Scientist: An aspartate on one helix of our target, an exosome subunit from Thermoproteus, is cradled by hydrogen bonds from a nanobody's CDR2 loop.

The target sequence is: MRCVAEISVLVHATEDLDKVVESLRQFFGDLPYVIQKLEGHYGNPIYLITALQPDCARLLERLCPAVSKAQQEGEWFVRLDKQKLVRGEVALSNSDDVVRIRIKGGRCGG

The starting nanobody is: EVQLVESGGGVVQPGRSLRLSCAASGFSFSDYFMHWVRQAPGKGLEWIGNILLKGTTFYNPSLKSLVTISRDDSTNTLYLQMNSLRAEDTAIYYCARSDGAGFVYSTRGLDSWGKGTLVTVSS

The predicted pose of the binder on its target:
């Protein structure tokens, strides 16, 4: 079974959509990103960006130094700090302002 | 009324370059993603690429080295630059818009289209 990752991130009205997309491209590569315009709570535009990475072995190599082995049962998640990623820094975050990565079929540390 | 009007098509010699324009009216151009799509004779629609709100572009991988998309929000105009044209680039070229509903990298979610401009690459 190949490692598959599903990437998702919300981009709020006060953010630069192009910059977030460019940061995703730089970190995850030139994937076929899907961008959906949604309406936020106050009628403001919000974008949901999603992409599928169908072979995530290299992605895992980049993520694994930061990820706890105990969290890797079956289908599991990594949350990256979105604002730090926009600045080129890879850091985990428990906040609501994250790039969320759902990993299926892959594990760190063998 | 949303209008997209392509121009700049015509007969060109192989190896030449051509810039197509798409004049937009009837909507807030700067709020929409813009796309180029083409259809060669007897073929299906082929997505060429798009451009996001502030200029980020995505291209069909098979065409990436041949095309450049740009936008000028001050004149509500979308551009397609094509280089080193070949006979297989003969097609009707369309511009289209999307507001982020649907799929980037495909023709799904394109809600308004121009009528197209014909490019014929011929000796």
């Amino acid at each position: 079974m190949r490692c598959v990752a599903e990437i998702s991130v919300l981009v709020h009205a006060t953010e630069d959509l192009d910059k977030v997309v460019e940061s995703l491209r730089q970190f995850f590569g030139d994937l076929p990103y899907v961008i959906q315009k949604l309406e936020g709570h106050y009628g403001n535009p919000i974008y949901l960006i999603t992409a599928l990475q169908p072979d995530c072995a290299r992605l895992l190599e980049r993520l694994c130094p930061a990820v706890s082995k105990a969290q890797q049962e079956g289908e599991w998640f990594v949350r990256l700090d979105k604002q730090k990623l926009v600045r080129g820094e890879v850091a985990l975050s428990n906040s609501d302002d994250v790039v969320r990565i759902r990993i299926k079929g892959g594990r760190c540390g063998g | 009324e949303v209008q997209l009007v392509e121009s700049g098509g015509g007969v060109v010699q192989p190896g030449r370059s051509l810039r197509l324009s798409c004049a937009a009216s009837g909507f807030s151009f700067s709020d929409y993603f813009m796309h180029w799509v083409r259809q060669a004779p007897g073929k299906g629609l082929e997505w060429i690429g798009n451009i996001l709100l502030k200029g980020t572009t995505f291209y069909n991988p098979s065409l990436k080295s041949l095309v450049t998309i740009s936008r000028d929000d001050s004149t509500n105009t979308l551009y397609l630059q094509m280089n080193s044209l070949r006979a297989e680039d003969t097609a009707i070229y369309y511009c289209a818009r999307s507001d982020g509903a649907g799929f980037v990298y495909s023709t799904r979610g394109l809600d308004s289209w121009g009528k197209g401009t014909l490019v014929t690459v011929s000796s």

How should I read this interface?

Colleague: That aspartate is Asp18, with numbering sequential along each chain rather than by an antibody scheme. The site includes its helix, nearby loops and a strand carrying Ile35. A structure prediction model supplies every structure and effect on binding here, so nothing is measured. Each variant edits the template, meaning the best nanobody so far.

Scientist: Binder Thr56 in CDR2 hydrogen-bonds to target Asp18 and Glu22, while Gly100 in CDR3 pairs with the target backbone at Gln36 and Lys37. Does T56H with G100N gain affinity?

Colleague: No, predicted affinity falls, and no reliable pose emerges. Histidine may fit threonine's hydrogen bonds poorly, but either edit could be responsible.

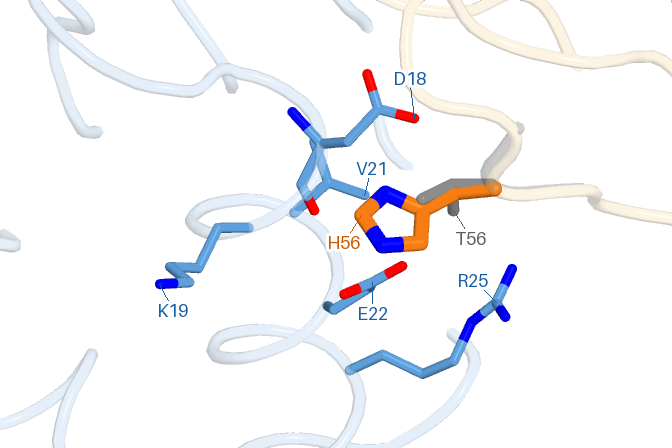
T56H is overlaid on the template pose near target Asp18 and Glu22, with the old side chain gray, the new one orange and target residues blue. Here and below, any dashes link polar atoms that lie close in one sampled model; the text goes by what most predictions agree on, which may be fewer bonds.

Scientist: In CDR3, Val104 rests against target Tyr33 and Ile35, and Tyr105 touches target Pro32 and hydrogen-bonds to Asp30. Where does V104Y with Y105K stand?

Colleague: Behind the template in predicted binding, with its placement uncertain. Tyrosine may crowd valine's space, or lysine may poorly replace a ring against proline.

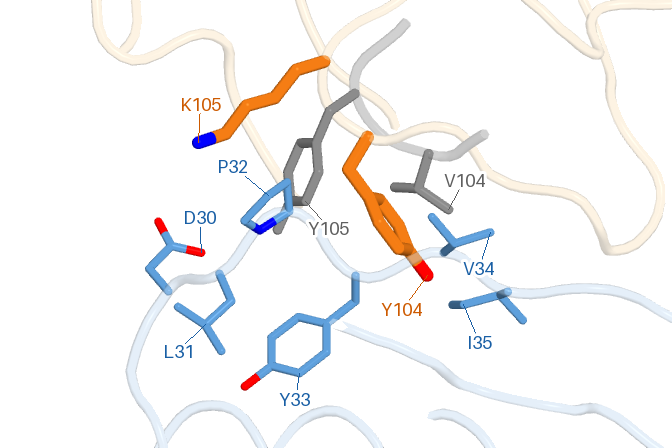
V104Y and Y105K are overlaid on the template pose near target Asp30, Pro32, Tyr33 and Ile35.

Scientist: In CDR2, Leu52 contacts target Val21 and Ile35. Lys54 forms a salt bridge with target Asp16 and meets Asp18 through packing and a backbone hydrogen bond. Does binding survive L52H with K54W intact?

Colleague: No, it is predicted to weaken greatly, and the new contacts are unclear. Putting a polar ring on a hydrophobic patch and removing a charge beside acidic residues could both hurt.

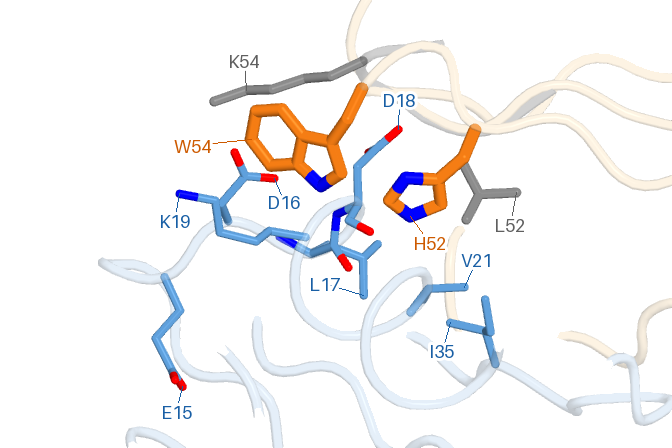
L52H and K54W are overlaid on the template pose near target Asp16, Asp18, Val21 and Ile35.

Scientist: Gly102 in CDR3 only grazes target Val34 and Ile35. With G102N, plus K54E at that salt-bridging lysine, would the binder hold more firmly?

Colleague: No, far less firmly in the prediction, which gives no dependable pose. The target's aspartates probably repel glutamate, though G102N may contribute.

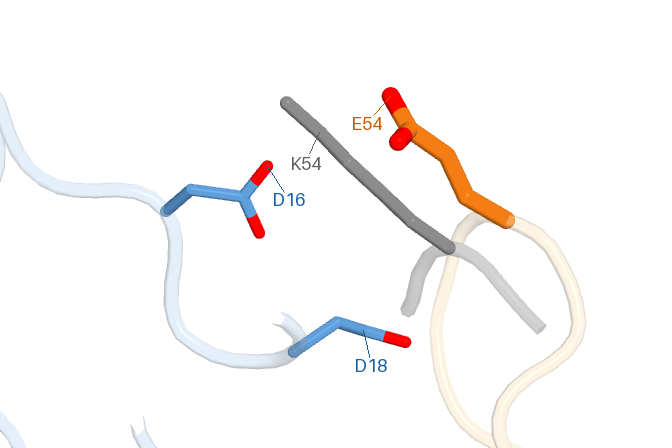
K54E is overlaid on the template pose beside target Asp16 and Asp18.

Scientist: What's the verdict on V104G alone, removing the side chain that meets target Tyr33 and Ile35?

Colleague: Unfavorable, with weaker predicted binding and an unsettled pose. Glycine probably gives up hydrophobic contact and loosens CDR3.

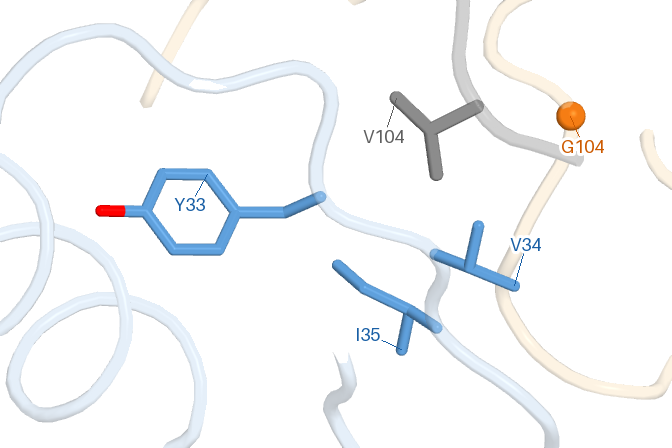
V104G is overlaid on the template pose near target Tyr33, Val34 and Ile35.

Scientist: Binder Leu53 leans on target Leu17 and bonds to Asp18 through its backbone, while binder Leu52 covers Val21 and Ile35. Does L52I with L53V raise affinity?

Colleague: No, computed affinity drops sharply, and the geometry is unresolved. Both replacements stay hydrophobic but branch closer to the backbone, which might distort the loop around Asp18.

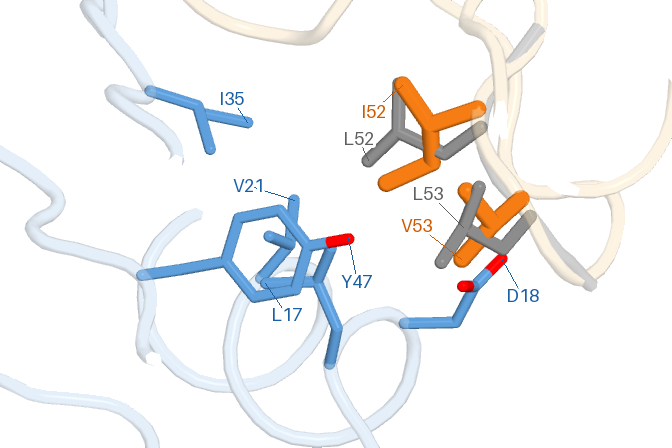
L52I and L53V appear with target Leu17, Asp18, Val21 and Ile35.

Scientist: Where does K54N alone place the binder, replacing the lysine beside target Asp16 and Asp18?

Colleague: Far behind the template in predicted binding. There is no trustworthy pose, but this variant isolates position 54. A short, neutral amide apparently cannot replace lysine's reach and charge.

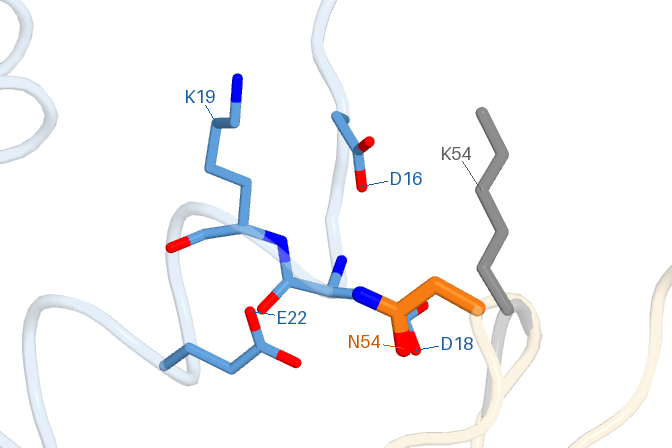
K54N is overlaid on the template pose near target Asp16, Asp18, Lys19 and Glu22.

Scientist: Ser28 in CDR1 has no consistent target contact, and Ala101 in CDR3 brushes target Ile35 and Lys37. Does binding survive S28T with A101I?

Colleague: Yes, and it is predicted to improve, so both edits enter the template. Thr28 still lacks a steady partner, and Ile101 only skims Ile35. Binder Lys54 loses its salt bridge to Asp16, and Tyr105 its packing against Pro32. These contacts don't explain the gain.

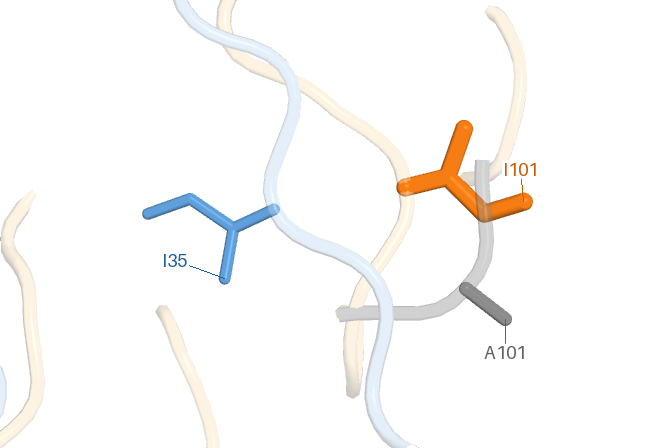
A101I appears beside target Ile35.

Scientist: Binder Lys54 still touches and backbone-bonds to target Asp18, while Ile101 skims target Ile35. Would K54Y with I101M give a firmer hold?

Colleague: No, the modelled hold is much weaker, with no clear placement. Losing positive charge near the aspartates may matter even without a salt bridge, although methionine's effect cannot be separated.

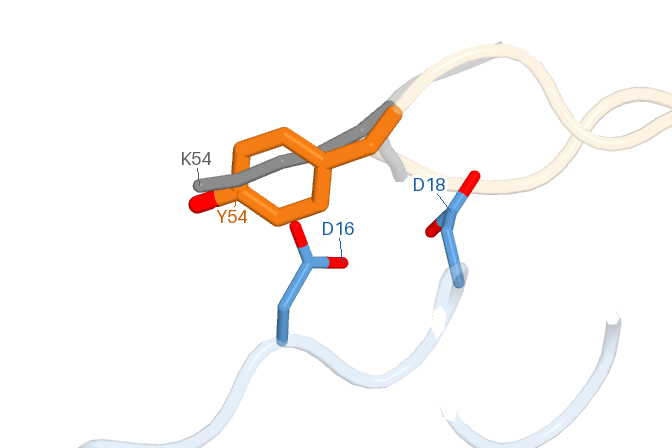
K54Y is overlaid on the template pose beside target Asp16 and Asp18.

Scientist: Phe58 in CDR2 lies against target Val21, Arg25 and Tyr33. What's the verdict on F58V?

Colleague: Strongly unfavorable for predicted binding, and the pose is uncertain. Valine is probably too small to span the surface that the ring covers.

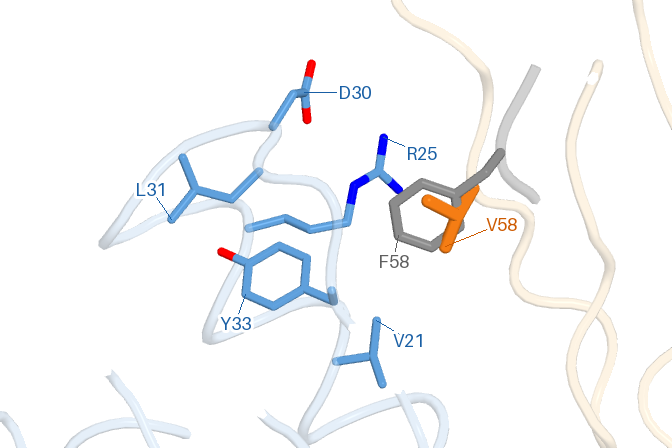
F58V appears with target Val21, Arg25 and Tyr33.

Scientist: The backbone of Gly55 in CDR2 bonds to target Asp18, and Phe103 in CDR3 now grazes target Pro32 and Tyr33. Is G55S with F103V a gain in affinity?

Colleague: Yes, predicted affinity improves, and both edits carry forward. Ser55 keeps the backbone bond, and Val103 lightly touches target Val34. Binder Leu52 regains packing on Ile35, while Lys54 rests against Asp16 and recovers its salt bridge. CDR2 may seat better, through either edit or both.

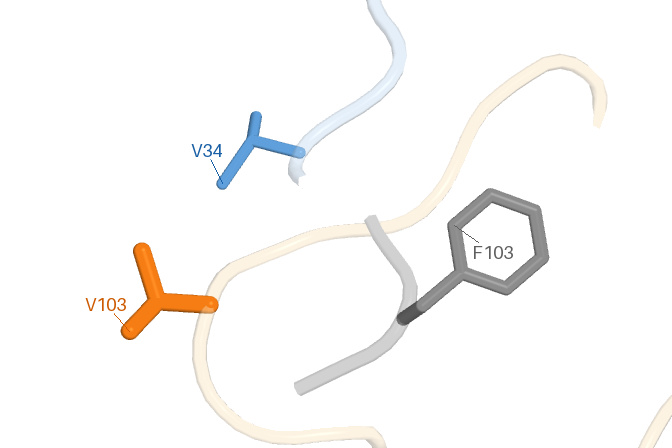
F103V appears near target Val34, with the earlier binder overlaid on the new pose.

Scientist: Binder Lys54 now engages both aspartates, and Asp99 in CDR3 lies against target Lys37. Where does K54L with D99T stand?

Colleague: Far behind the template in computed binding, without a reliable pose. Each edit removes a charge near an opposite one on the target, so both could contribute.

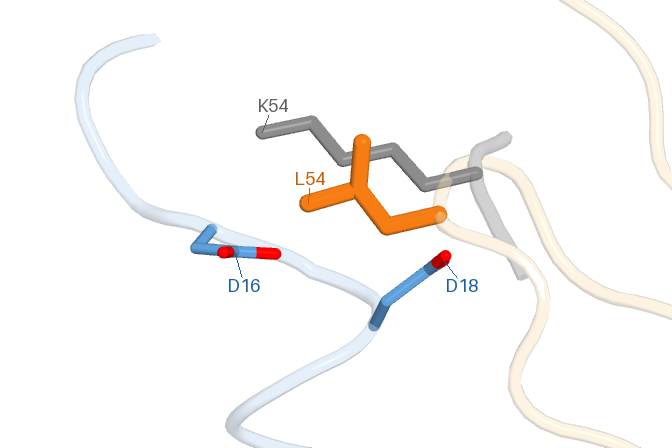
K54L appears beside target Asp16 and Asp18.

Scientist: Phe33 in CDR1 nestles against target Leu17, Ile35 and Tyr47. Does binding come through F33Y intact?

Colleague: No, predicted binding weakens severely. The new contacts are uncertain, but the added hydroxyl may crowd this hydrophobic patch or be buried without a hydrogen-bond partner.

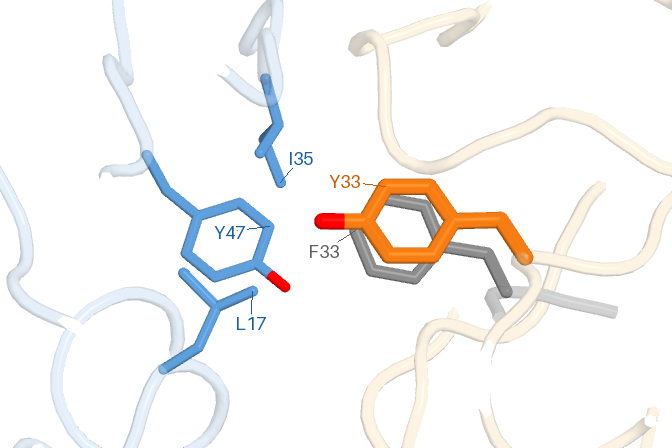
F33Y appears with target Leu17, Ile35 and Tyr47.

Scientist: Binder Gly102 now just brushes target Tyr33 and Val34. Would G102K make the nanobody hold more firmly?

Colleague: Yes, more firmly by prediction, and it joins the template. Lys102 makes only glancing contact with Val34, so the contacts leave the improvement unexplained.

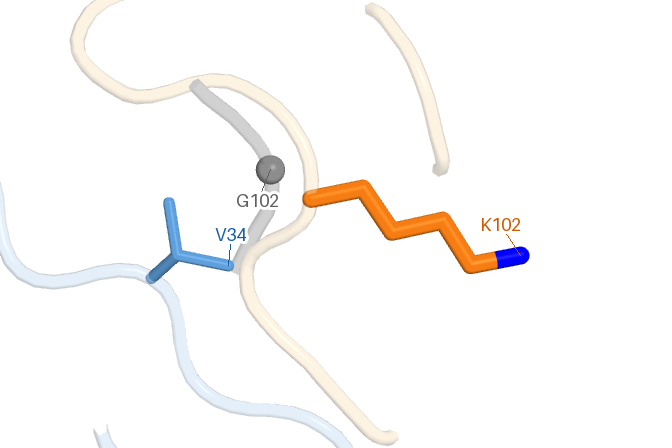
G102K appears beside target Val34.

Scientist: Binder Thr56 touches and hydrogen-bonds to target Asp18 and Glu22, now including Asp18's backbone. What's the verdict on T56D?

Colleague: Unfavorable, with far weaker predicted binding. The nanobody adopts a different pose, where Asp56 hydrogen-bonds to target His12 and touches Ile46. Repulsion from Asp18 and Glu22 plausibly displaces it.

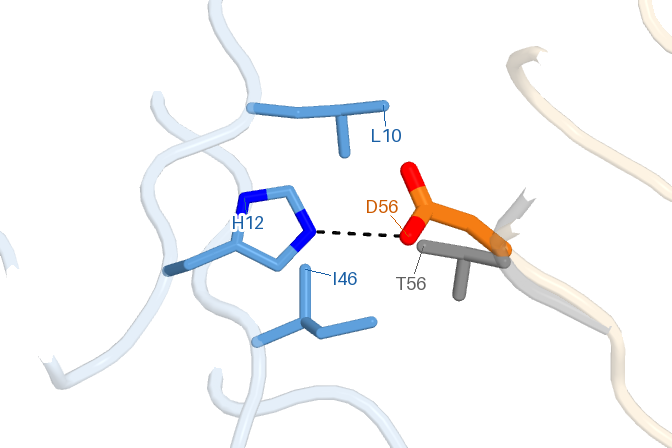
T56D appears near target Leu10, His12 and Ile46, with the earlier binder overlaid on the new pose.

Scientist: Binder Ser55 bonds to target Asp18 through its backbone. Ile101 now packs against target Ile35, and their backbones hydrogen-bond. Does S55G with I101G increase affinity?

Colleague: No, it reduces predicted affinity. Both glycines keep those backbone bonds, and binder Val103 gains contact with Ile35. However, Ile101's packing is gone, binder Leu52 and Lys54 stop packing on Ile35 and Asp16 respectively, and Thr56 loses its bond to Asp18's backbone. More flexible loops may fit less snugly.

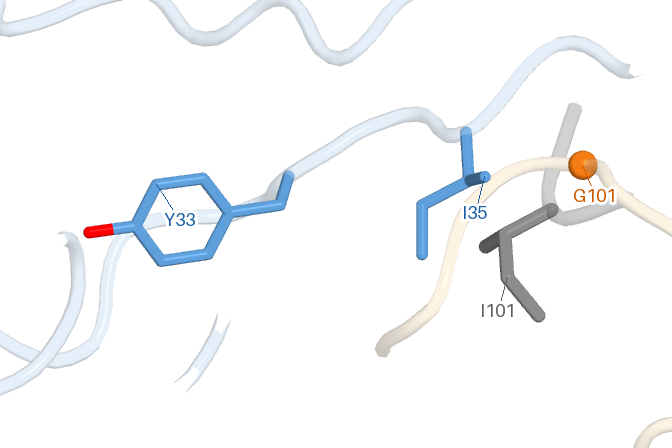
I101G appears with target Tyr33 and Ile35.

Scientist: Which design ranks best overall?

Colleague: The one carrying S28T, G55S, A101I, G102K and F103V. Its predicted binding is far better than the starting nanobody's, and its interface is confidently modelled.

Its sequence is: EVQLVESGGGVVQPGRSLRLSCAASGFTFSDYFMHWVRQAPGKGLEWIGNILLKSTTFYNPSLKSLVTISRDDSTNTLYLQMNSLRAEDTAIYYCARSDGIKVVYSTRGLDSWGKGTLVTVSS

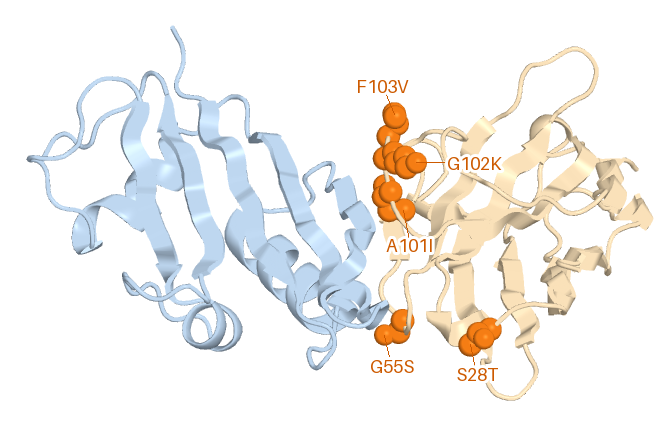
The whole final complex shows the target in pale blue and the binder in pale orange, with side chains that differ from the start as orange spheres.

Scientist: What does this target want from a binder?

Colleague: The predictions favor a CDR2 whose backbone wraps target Asp18, with positively charged Lys54 near target Asp16 and small, hydroxyl-bearing Thr56 bonding to Asp18 and Glu22. They also favor closely fitting hydrophobic side chains over target Leu17, Val21 and Ile35: phenylalanine at binder positions 33 and 58, and leucine at 52 and 53, though the leucines are tested only in paired edits.

In CDR3, they favor backbone pairing with the target strand, Ile101 against target Ile35, and valine at 104, which ends up against target Pro32. Lys102 helps on its own, whereas Thr28 with Ile101, and Ser55 with Val103, are supported only as pairs. The predictions argue against replacing Lys54, facing the acidic patch with negative charge, shrinking Phe58 or Val104, and adding a hydroxyl to Phe33.